The surface this binder covers on an ABC transporter permease from Vibrio parahaemolyticus is mostly helical, bordered by a short loop and some strand residues. The binder is an antibody Fv, with its heavy and light chains each numbered sequentially. Every structure and binding outcome here comes from computation rather than experiment.

Target: MACLTWVPLLLAGSIWWIFSAGIAQNLPIGVVDLSHSQLSRQLVRDLDATSTLAVTRHYQNVAQAQDDLVTSDMYAYVVIPYQFDKAIYRGEQPRVTTFYNSQYILVGRLINSAVVQVQGTLNAKIDVVKTLASGDQTT

Starting design: VH: EVQLVESGGGLVQPGGSLRLSCAASGFTFSDYDIHWVRQAPGKGLEWVAYIDPKLGFTYYADSVKGRFTISADTSKNTAYLQMNSLRAEDTAVYYCARDGSTYDSIHYGLDYWGQGTLVTVSS VL: DIQMTQSPSSLSASVGDRVTITCRASQSIYIFLAWYQQKPGKAPKLLIYSASTLQSGVPSRFSGSRSGTDFTLTISSLQPEDFATYYCQQSAIYPYTFGQGTKVEIK

In silico complex, binder last:
């Protein structure tokens, strides 16, 4: 009785512990901000605030980021496009692109998924701000 | 209480250099962007630069780009403005200010300002 | 860069008057506009952020509004302590830019 109960629990706990240790946390990313706006800065803060990502580097242009990706231990970088702020305000879905080395494709996919989630959260925050700015105070 | 205190202003000759300091207290320094804004005597406000002390993002006005360098030391809660190749038109009161935006806020405004430090560039 | 055109450059008004200052952006800045008050010899003080939101501690006689790229600061009943220069500032896109300022004088 006890062995049948404890052995499955220990196996499940060990497997869960192995997978938990493999879950990426605070993955270092670079950022190229081509928008230079308060909304692009908010996106960067939101990216850094996740448990999945840590913004550790920033670049003036894509060429600098690509050079660093190739020559260093950086996993990925994210490009915030020109006029990101205008697209978000208009309710559009601007393309925030994640670039990663093919050696780190699984890590790159995790980073991209986190970026998409963060952008969705930012869109929701901005929708609330638009509602308040229009004078609609309904709760 | 939130305080920003500028220091390092003074008289300097054209082509000279000066380093301004902005000592911050009363808030988590690394969570807020720090801006420099200047005002020439009898004139309006001119934005100079900002820094994100945590992530290292910076941006400069075209009038100072290449000559001024903004930096921050989070262990000292202090932002710096290194001003090189100073010109007569750089004569102004320099203010540091905190951006009210945070990780939890989308409010945009410079909510706390220092008292200002005068920089005079003349022969 | 975004130009902020502020008008009037100066005005004179009596205590109790309704005062309106306008600011026009050269392109869309959404709601990312702030209003500041600056008294002689002092640092600017934030009054309004996000076009219409009152900063904490600012009297309710101040209000802000937006219509497209036109922004308005209104003082509903001017008080003697409201003698100052007022600036608008866009915070949508770096570099941040200020309007030229409006000096409000009490008659």
């Amino acid at each position: 009785m006890a062995c049948l109960t404890w052995v499955p629990l220990l196996l499940a706990g060990s497997i869960w512990w192995i997978f938990s240790a493999g879950i990426a946390q605070n993955l270092p990313i670079g950022v190229v901000d081509l928008s230079h706006s308060q909304l692009s800065r908010q996106l960067v803060r939101d990216l850094d605030a996740t448990s999945t990502l840590a913004v550790t580097r920033h670049y003036q242009n894509v060429a600098q980021a690509q050079d660093d990706l190739v020559t260093s231990d950086m996993y990925a970088y994210v490009v915030i496009p020109y006029q990101f702020d205008k697209a978000i305000y208009r309710g559009e879905q601007p393309r925030v692109t994640t670039f990663y080395n093919s050696q780190y494709i699984l890590v790159g996919r995790l980073i991209n998924s986190a970026v998409v989630q963060v952008q969705g959260t930012l869109n929701a925050k901005i929708d609330v701000v638009k509602t308040l700015a229009s004078g609609d105070q309904t709760t | 209480e939130v305080q920003l205190v500028e220091s390092g202003g003074g008289l300097v000759q054209p082509g000279g250099s000066l380093r301004l300091s902005c000592a911050a207290s009363g808030f988590t320094f690394s969570d807020y962007d720090i801006h420099w804004v200047r005002q020439a005597p009898g004139k309006g406000l001119e934005w100079v630069a900002y820094i994100d002390p945590k992530l290292g993002f910076t941006y400069y006005a075209d009038s100072v780009k290449g000559r001024f360098t903004i930096s921050a030391d989070t262990s000292k809660n202090t932002a710096y403005l290194q001003m090189n190749s100073l010109r007569a038109e750089d004569t102004a009161v320099y203010y540091c200010a905190r951006d009210g935006s945070t990780y939890d806020s989308i409010h945009y405004g410079l909510d706390y300002w220092g008292q200002g430090t005068l920089v005079t560039v003349s022969s | 860069d975004i130009q902020m055109t502020q008008s009037p450059s100066s005005l004179s008004a009596s205590v109790g008057d309704r005062v309106t200052i306008t600011c026009r952006a050269s392109q869309s800045i959404y709601i990312f506009l702030a209003w500041y008050q600056q008294k002689p010899g002092k640092a600017p003080k934030l009054l309004i952020y996000s076009a219409s939101t009152l900063q904490s501690g600012v009297p309710s006689r101040f209000s802000g509004s937006r219509s497209g790229t036109d922004f308005t600061l209104t003082i509903s009943s001017l008080q003697p302590e409201d003698f100052a220069t007022y600036y608008c500032q866009q915070s949508a896109i770096y570099p941040y830019t200020f309007g030229q300022g409006t000096k409000v004088e009490i008659k």

In the starting design, the first running best, heavy CDR-H1 and CDR-H2 meet the target's R41, R45 and D48, while CDR-H3 and light CDR-L3 converge on the target's Q38.

## Trial 1

What is the expected binding outcome of heavy Y103→W + light F32→R?

Probably much weaker binding. Heavy Y103 in CDR-H3 lies against target R45 and hydrogen-bonds to D48, while light F32 in CDR-L1 touches target L39. The variant has no reliable pose. Tryptophan's bulk or arginine's charge beside a leucine could be responsible.

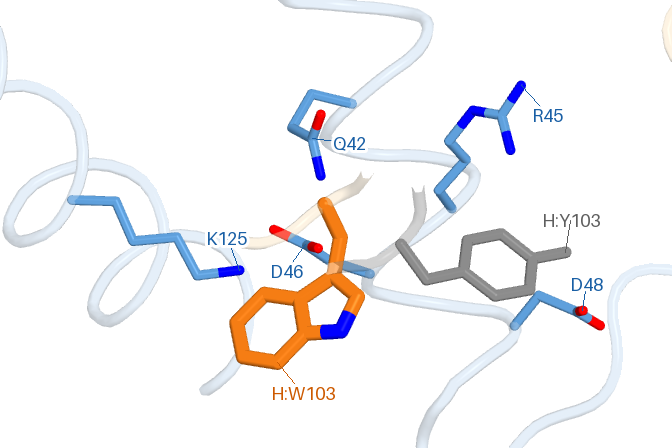
Heavy Y103→W, laid onto the earlier pose near target R45, D46 and D48, with the old side chain gray, the new one orange and target residues blue. Dashes in these pictures mark polar contacts in a single prediction; only those that persist from model to model count as bonds in the text.

## Trial 2

Does heavy H107→F make this a weaker binder in the model?

Not weaker; predicted stronger, in fact. The CDR-H3 histidine has no lasting contact, whereas phenylalanine nestles against target Q38, L39, I126 and V129. A nonpolar ring plausibly suits this largely hydrophobic patch. The swap joins the running best.

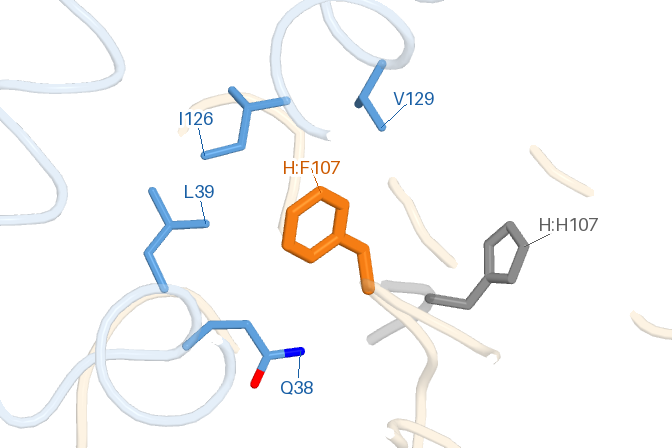
Heavy H107→F with target Q38, L39, I126 and V129.

## Trial 3

Is heavy D52→R + heavy Y59→S expected to bind better or worse than the running best?

Worse; predicted binding drops sharply. In CDR-H2, D52 forms a salt bridge with target R41, and Y59 rests on target H36. The variant cannot be placed reliably. Setting arginine against arginine is a likely problem, though losing the tyrosine ring may also matter.

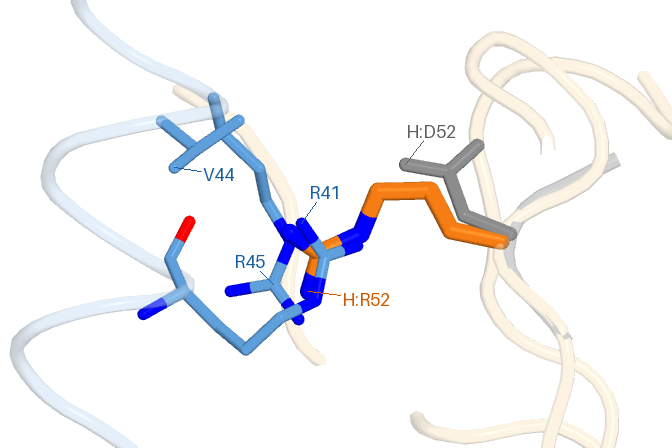
Heavy D52→R, laid onto the earlier pose near target R41, V44 and R45.

## Trial 4

What binding outcome is expected from light S91→N + light Y94→F?

Probably improved binding. In CDR-L3, S91 only grazes target Q38, but N91 makes a backbone hydrogen bond to it. F94 keeps the tyrosine's backbone bond to target H36 and its contact with S37, while giving up packing against H36 and R41.

Elsewhere, heavy Y59 gains a hydrogen bond to target D33, heavy S101 and light Y96 lose theirs to Q38, and heavy D33 loses its salt bridge to R41. Neither swap can take sole credit, and both carry forward.

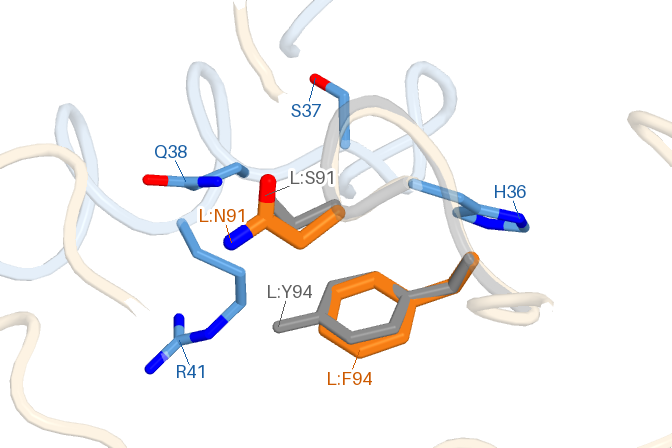
Light S91→N + Y94→F with target H36, S37, Q38 and R41.

## Trial 5

Might light Y30→R make this a weaker binder?

Yes, a far weaker one by prediction. Y30 in CDR-L1 lies against target Y89 and K130, and with arginine no dependable pose emerges. Losing aromatic packing while bringing positive charge near a lysine could explain it.

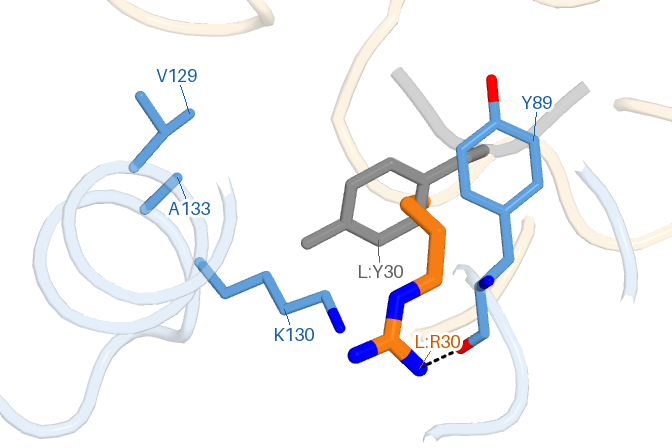
Light Y30→R with target Y89, V129, K130 and A133.

## Trial 6

Would light F32→K + light N91→S bind better or worse than the running best?

Worse; predicted binding falls steeply. Light F32 now contacts target Q38 and Y89, and N91 bonds to Q38. The variant's placement is uncertain. Earlier designs dock with S91, so suspicion falls on lysine, echoing the arginine in trial 1, though neither charge is tested alone.

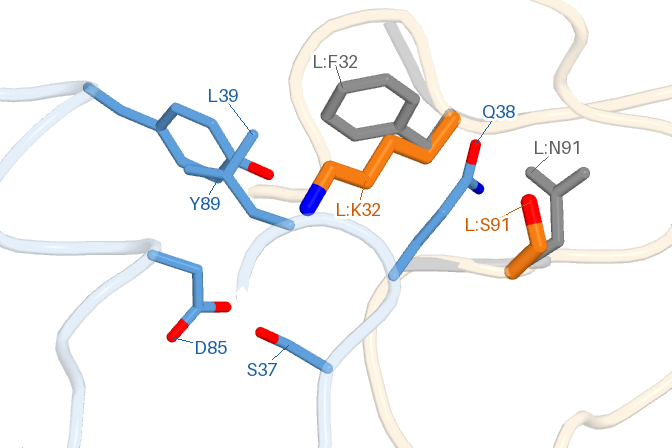
Light F32→K + N91→S, laid onto the earlier pose near target Q38, L39 and Y89.

## Trial 7

What is the expected binding outcome of heavy S101→D?

Probably greatly diminished binding. S101 in CDR-H3 only brushes target Q38 and R45. Aspartate might seem a partner for that arginine, yet the model finds no convincing pose. Perhaps the spot is too enclosed for a charge; the contacts do not settle it.

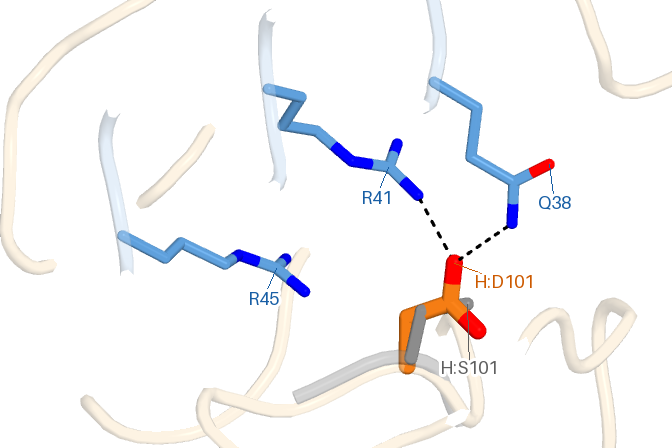
Heavy S101→D with target Q38, R41 and R45.

## Trial 8

Could light Y96→L make this a weaker binder?

Yes, much weaker in the model. Y96 in CDR-L3 makes only glancing contact with target Q38. Leucine makes no steady contact, and light N91's bond to Q38 disappears too. The tyrosine may brace its neighbours more than it grips the target.

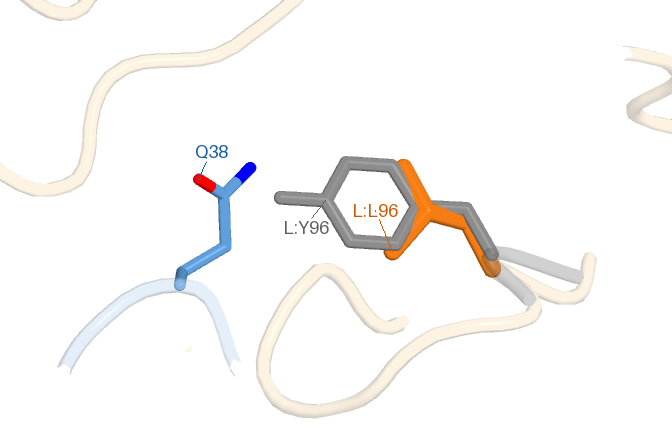
Light Y96→L with target Q38.

## Trial 9

Should heavy D33→E + heavy L55→I bind better or worse than the running best?

Worse; predicted binding drops a long way. The longer E33 in CDR-H1 keeps the salt bridge to target R45 and adds one to R41. In CDR-H2, I55 touches target V55 instead of D48. However, heavy Y50's hydrogen bond and heavy D52's salt bridge to R41 vanish. The new contacts may be poor substitutes, though the swaps cannot be separated.

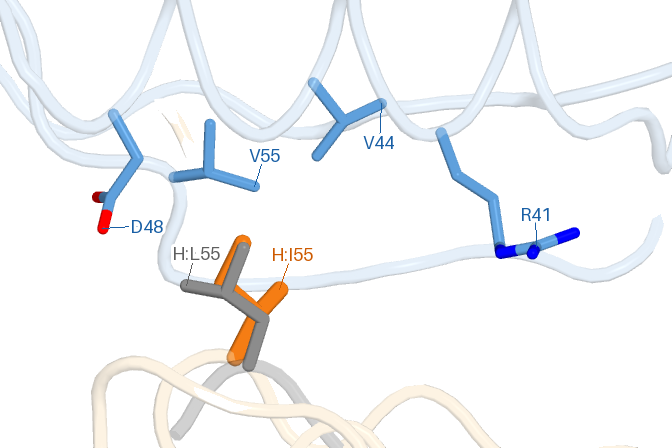
Heavy L55→I with target R41, V44, D48 and V55.

## Trial 10

What binding outcome is expected from heavy F107→Y + light F94→L?

Probably far weaker binding. Heavy F107 sits against target Q38, L39 and V129, and light F94 against target S37. The variant yields no trustworthy pose. A hydroxyl may fit the hydrophobic patch badly, or leucine may fail to replace the ring at 94.

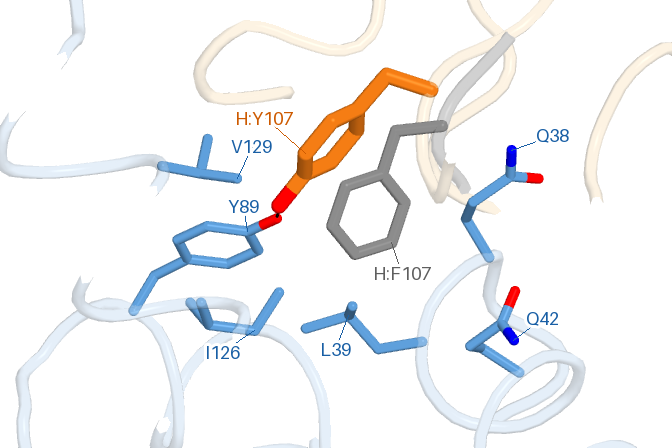
Heavy F107→Y with target Q38, L39, I126 and V129.

## Trial 11

Does heavy T102→Y + light F94→Y make this a weaker binder?

Yes, it is predicted to be much weaker. Like threonine, Y102 in CDR-H3 scarcely reaches target Q42 and R45, so its bulk adds no grip. Light Y94 restores packing against target H36 and R41, while heavy Y59 loses its bond to target D33. These contacts do not explain so large a drop.

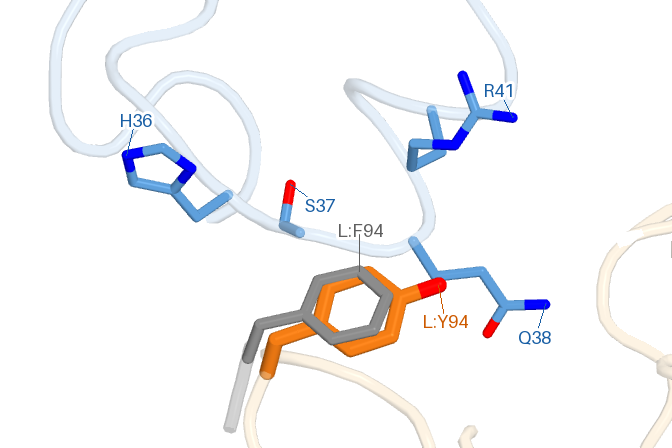
Light F94→Y with target H36, S37, Q38 and R41.

## Trial 12

Is light A92→N likely to bind better or worse than the running best?

Worse; predicted binding declines sharply. N92 in CDR-L3 keeps alanine's backbone bond to target Q38 and adds hydrogen bonds to Q38, R41 and D85. Yet heavy Y50's hydrogen bond and heavy D52's salt bridge to R41 are lost, as in trial 9. The repetition suggests that this hold on R41 outweighs extra bonds nearby.

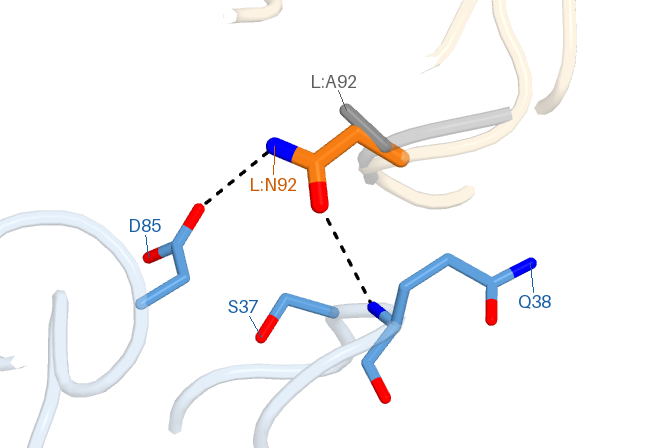
Light A92→N with target S37, Q38 and D85.

## Trial 13

What is the expected binding outcome of heavy T102→S + light F94→Y?

Probably about unchanged binding, so the running best stays. Heavy S102 gains backbone hydrogen bonds to target Q42 and R45, and light Y94 again lies against H36 and R41. Because trial 11 shares Y94, the comparison points to the bulky heavy Y102 as that trial's liability.

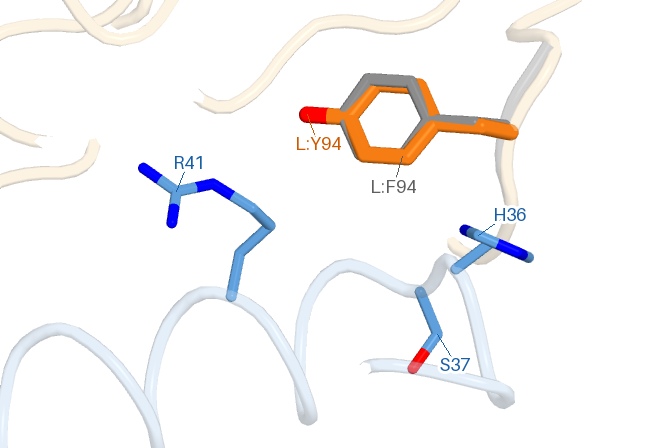
Light F94→Y with target H36, S37 and R41.

## Trial 14

Might heavy Y103→I + light F32→L make this a weaker binder?

Not weaker; the prediction is stronger. Heavy I103 keeps contact with target A49, leaves D46 and gains a backbone hydrogen bond to Q42. Light L32 leaves target Q38 but stays on Y89. Heavy F107 now reaches Y89, and heavy S101 bonds to Q38 again. Smaller nonpolar side chains may let the loops settle closer, though the credit is shared. Both swaps are kept.

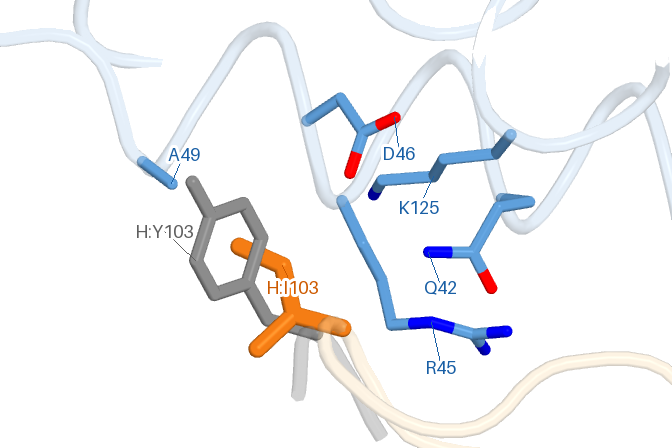
Heavy Y103→I with target Q42, R45, D46 and A49.

## What the predictions favor

The best design overall carries heavy Y103→I + H107→F and light F32→L + S91→N + Y94→F. Its modelled interface is confident, and it is predicted to bind far better than the start.

Final design: VH: EVQLVESGGGLVQPGGSLRLSCAASGFTFSDYDIHWVRQAPGKGLEWVAYIDPKLGFTYYADSVKGRFTISADTSKNTAYLQMNSLRAEDTAVYYCARDGSTIDSIFYGLDYWGQGTLVTVSS VL: DIQMTQSPSSLSASVGDRVTITCRASQSIYILLAWYQQKPGKAPKLLIYSASTLQSGVPSRFSGSRSGTDFTLTISSLQPEDFATYYCQQNAIFPYTFGQGTKVEIK

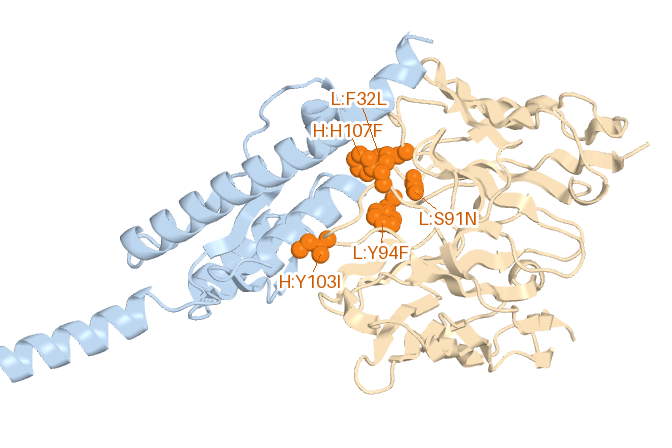
The final complex, with the target pale blue, the binder pale orange and side chains changed from the start as orange spheres.

The predictions favor phenylalanine at heavy 107 against the target's L39, Y89, I126 and V129, with light Y30 and a nonpolar light 32 beside target Y89. Heavy Y50 and acidic D52 hold target R41, flanked by heavy F57, while heavy D33 and K54 pair with target R45 and D48. Target Q38 suits the backbone bonds of light N91 and A92, apparently supported by light Y96. Small polar residues fit heavy 101 and 102, isoleucine fits heavy 103, and an aromatic ring fits light 94.

They disfavor positive charge at light 30 and probably light 32, aspartate at heavy 101, bulk at heavy 102, and any added bond that costs heavy Y50 and D52 their hold on target R41.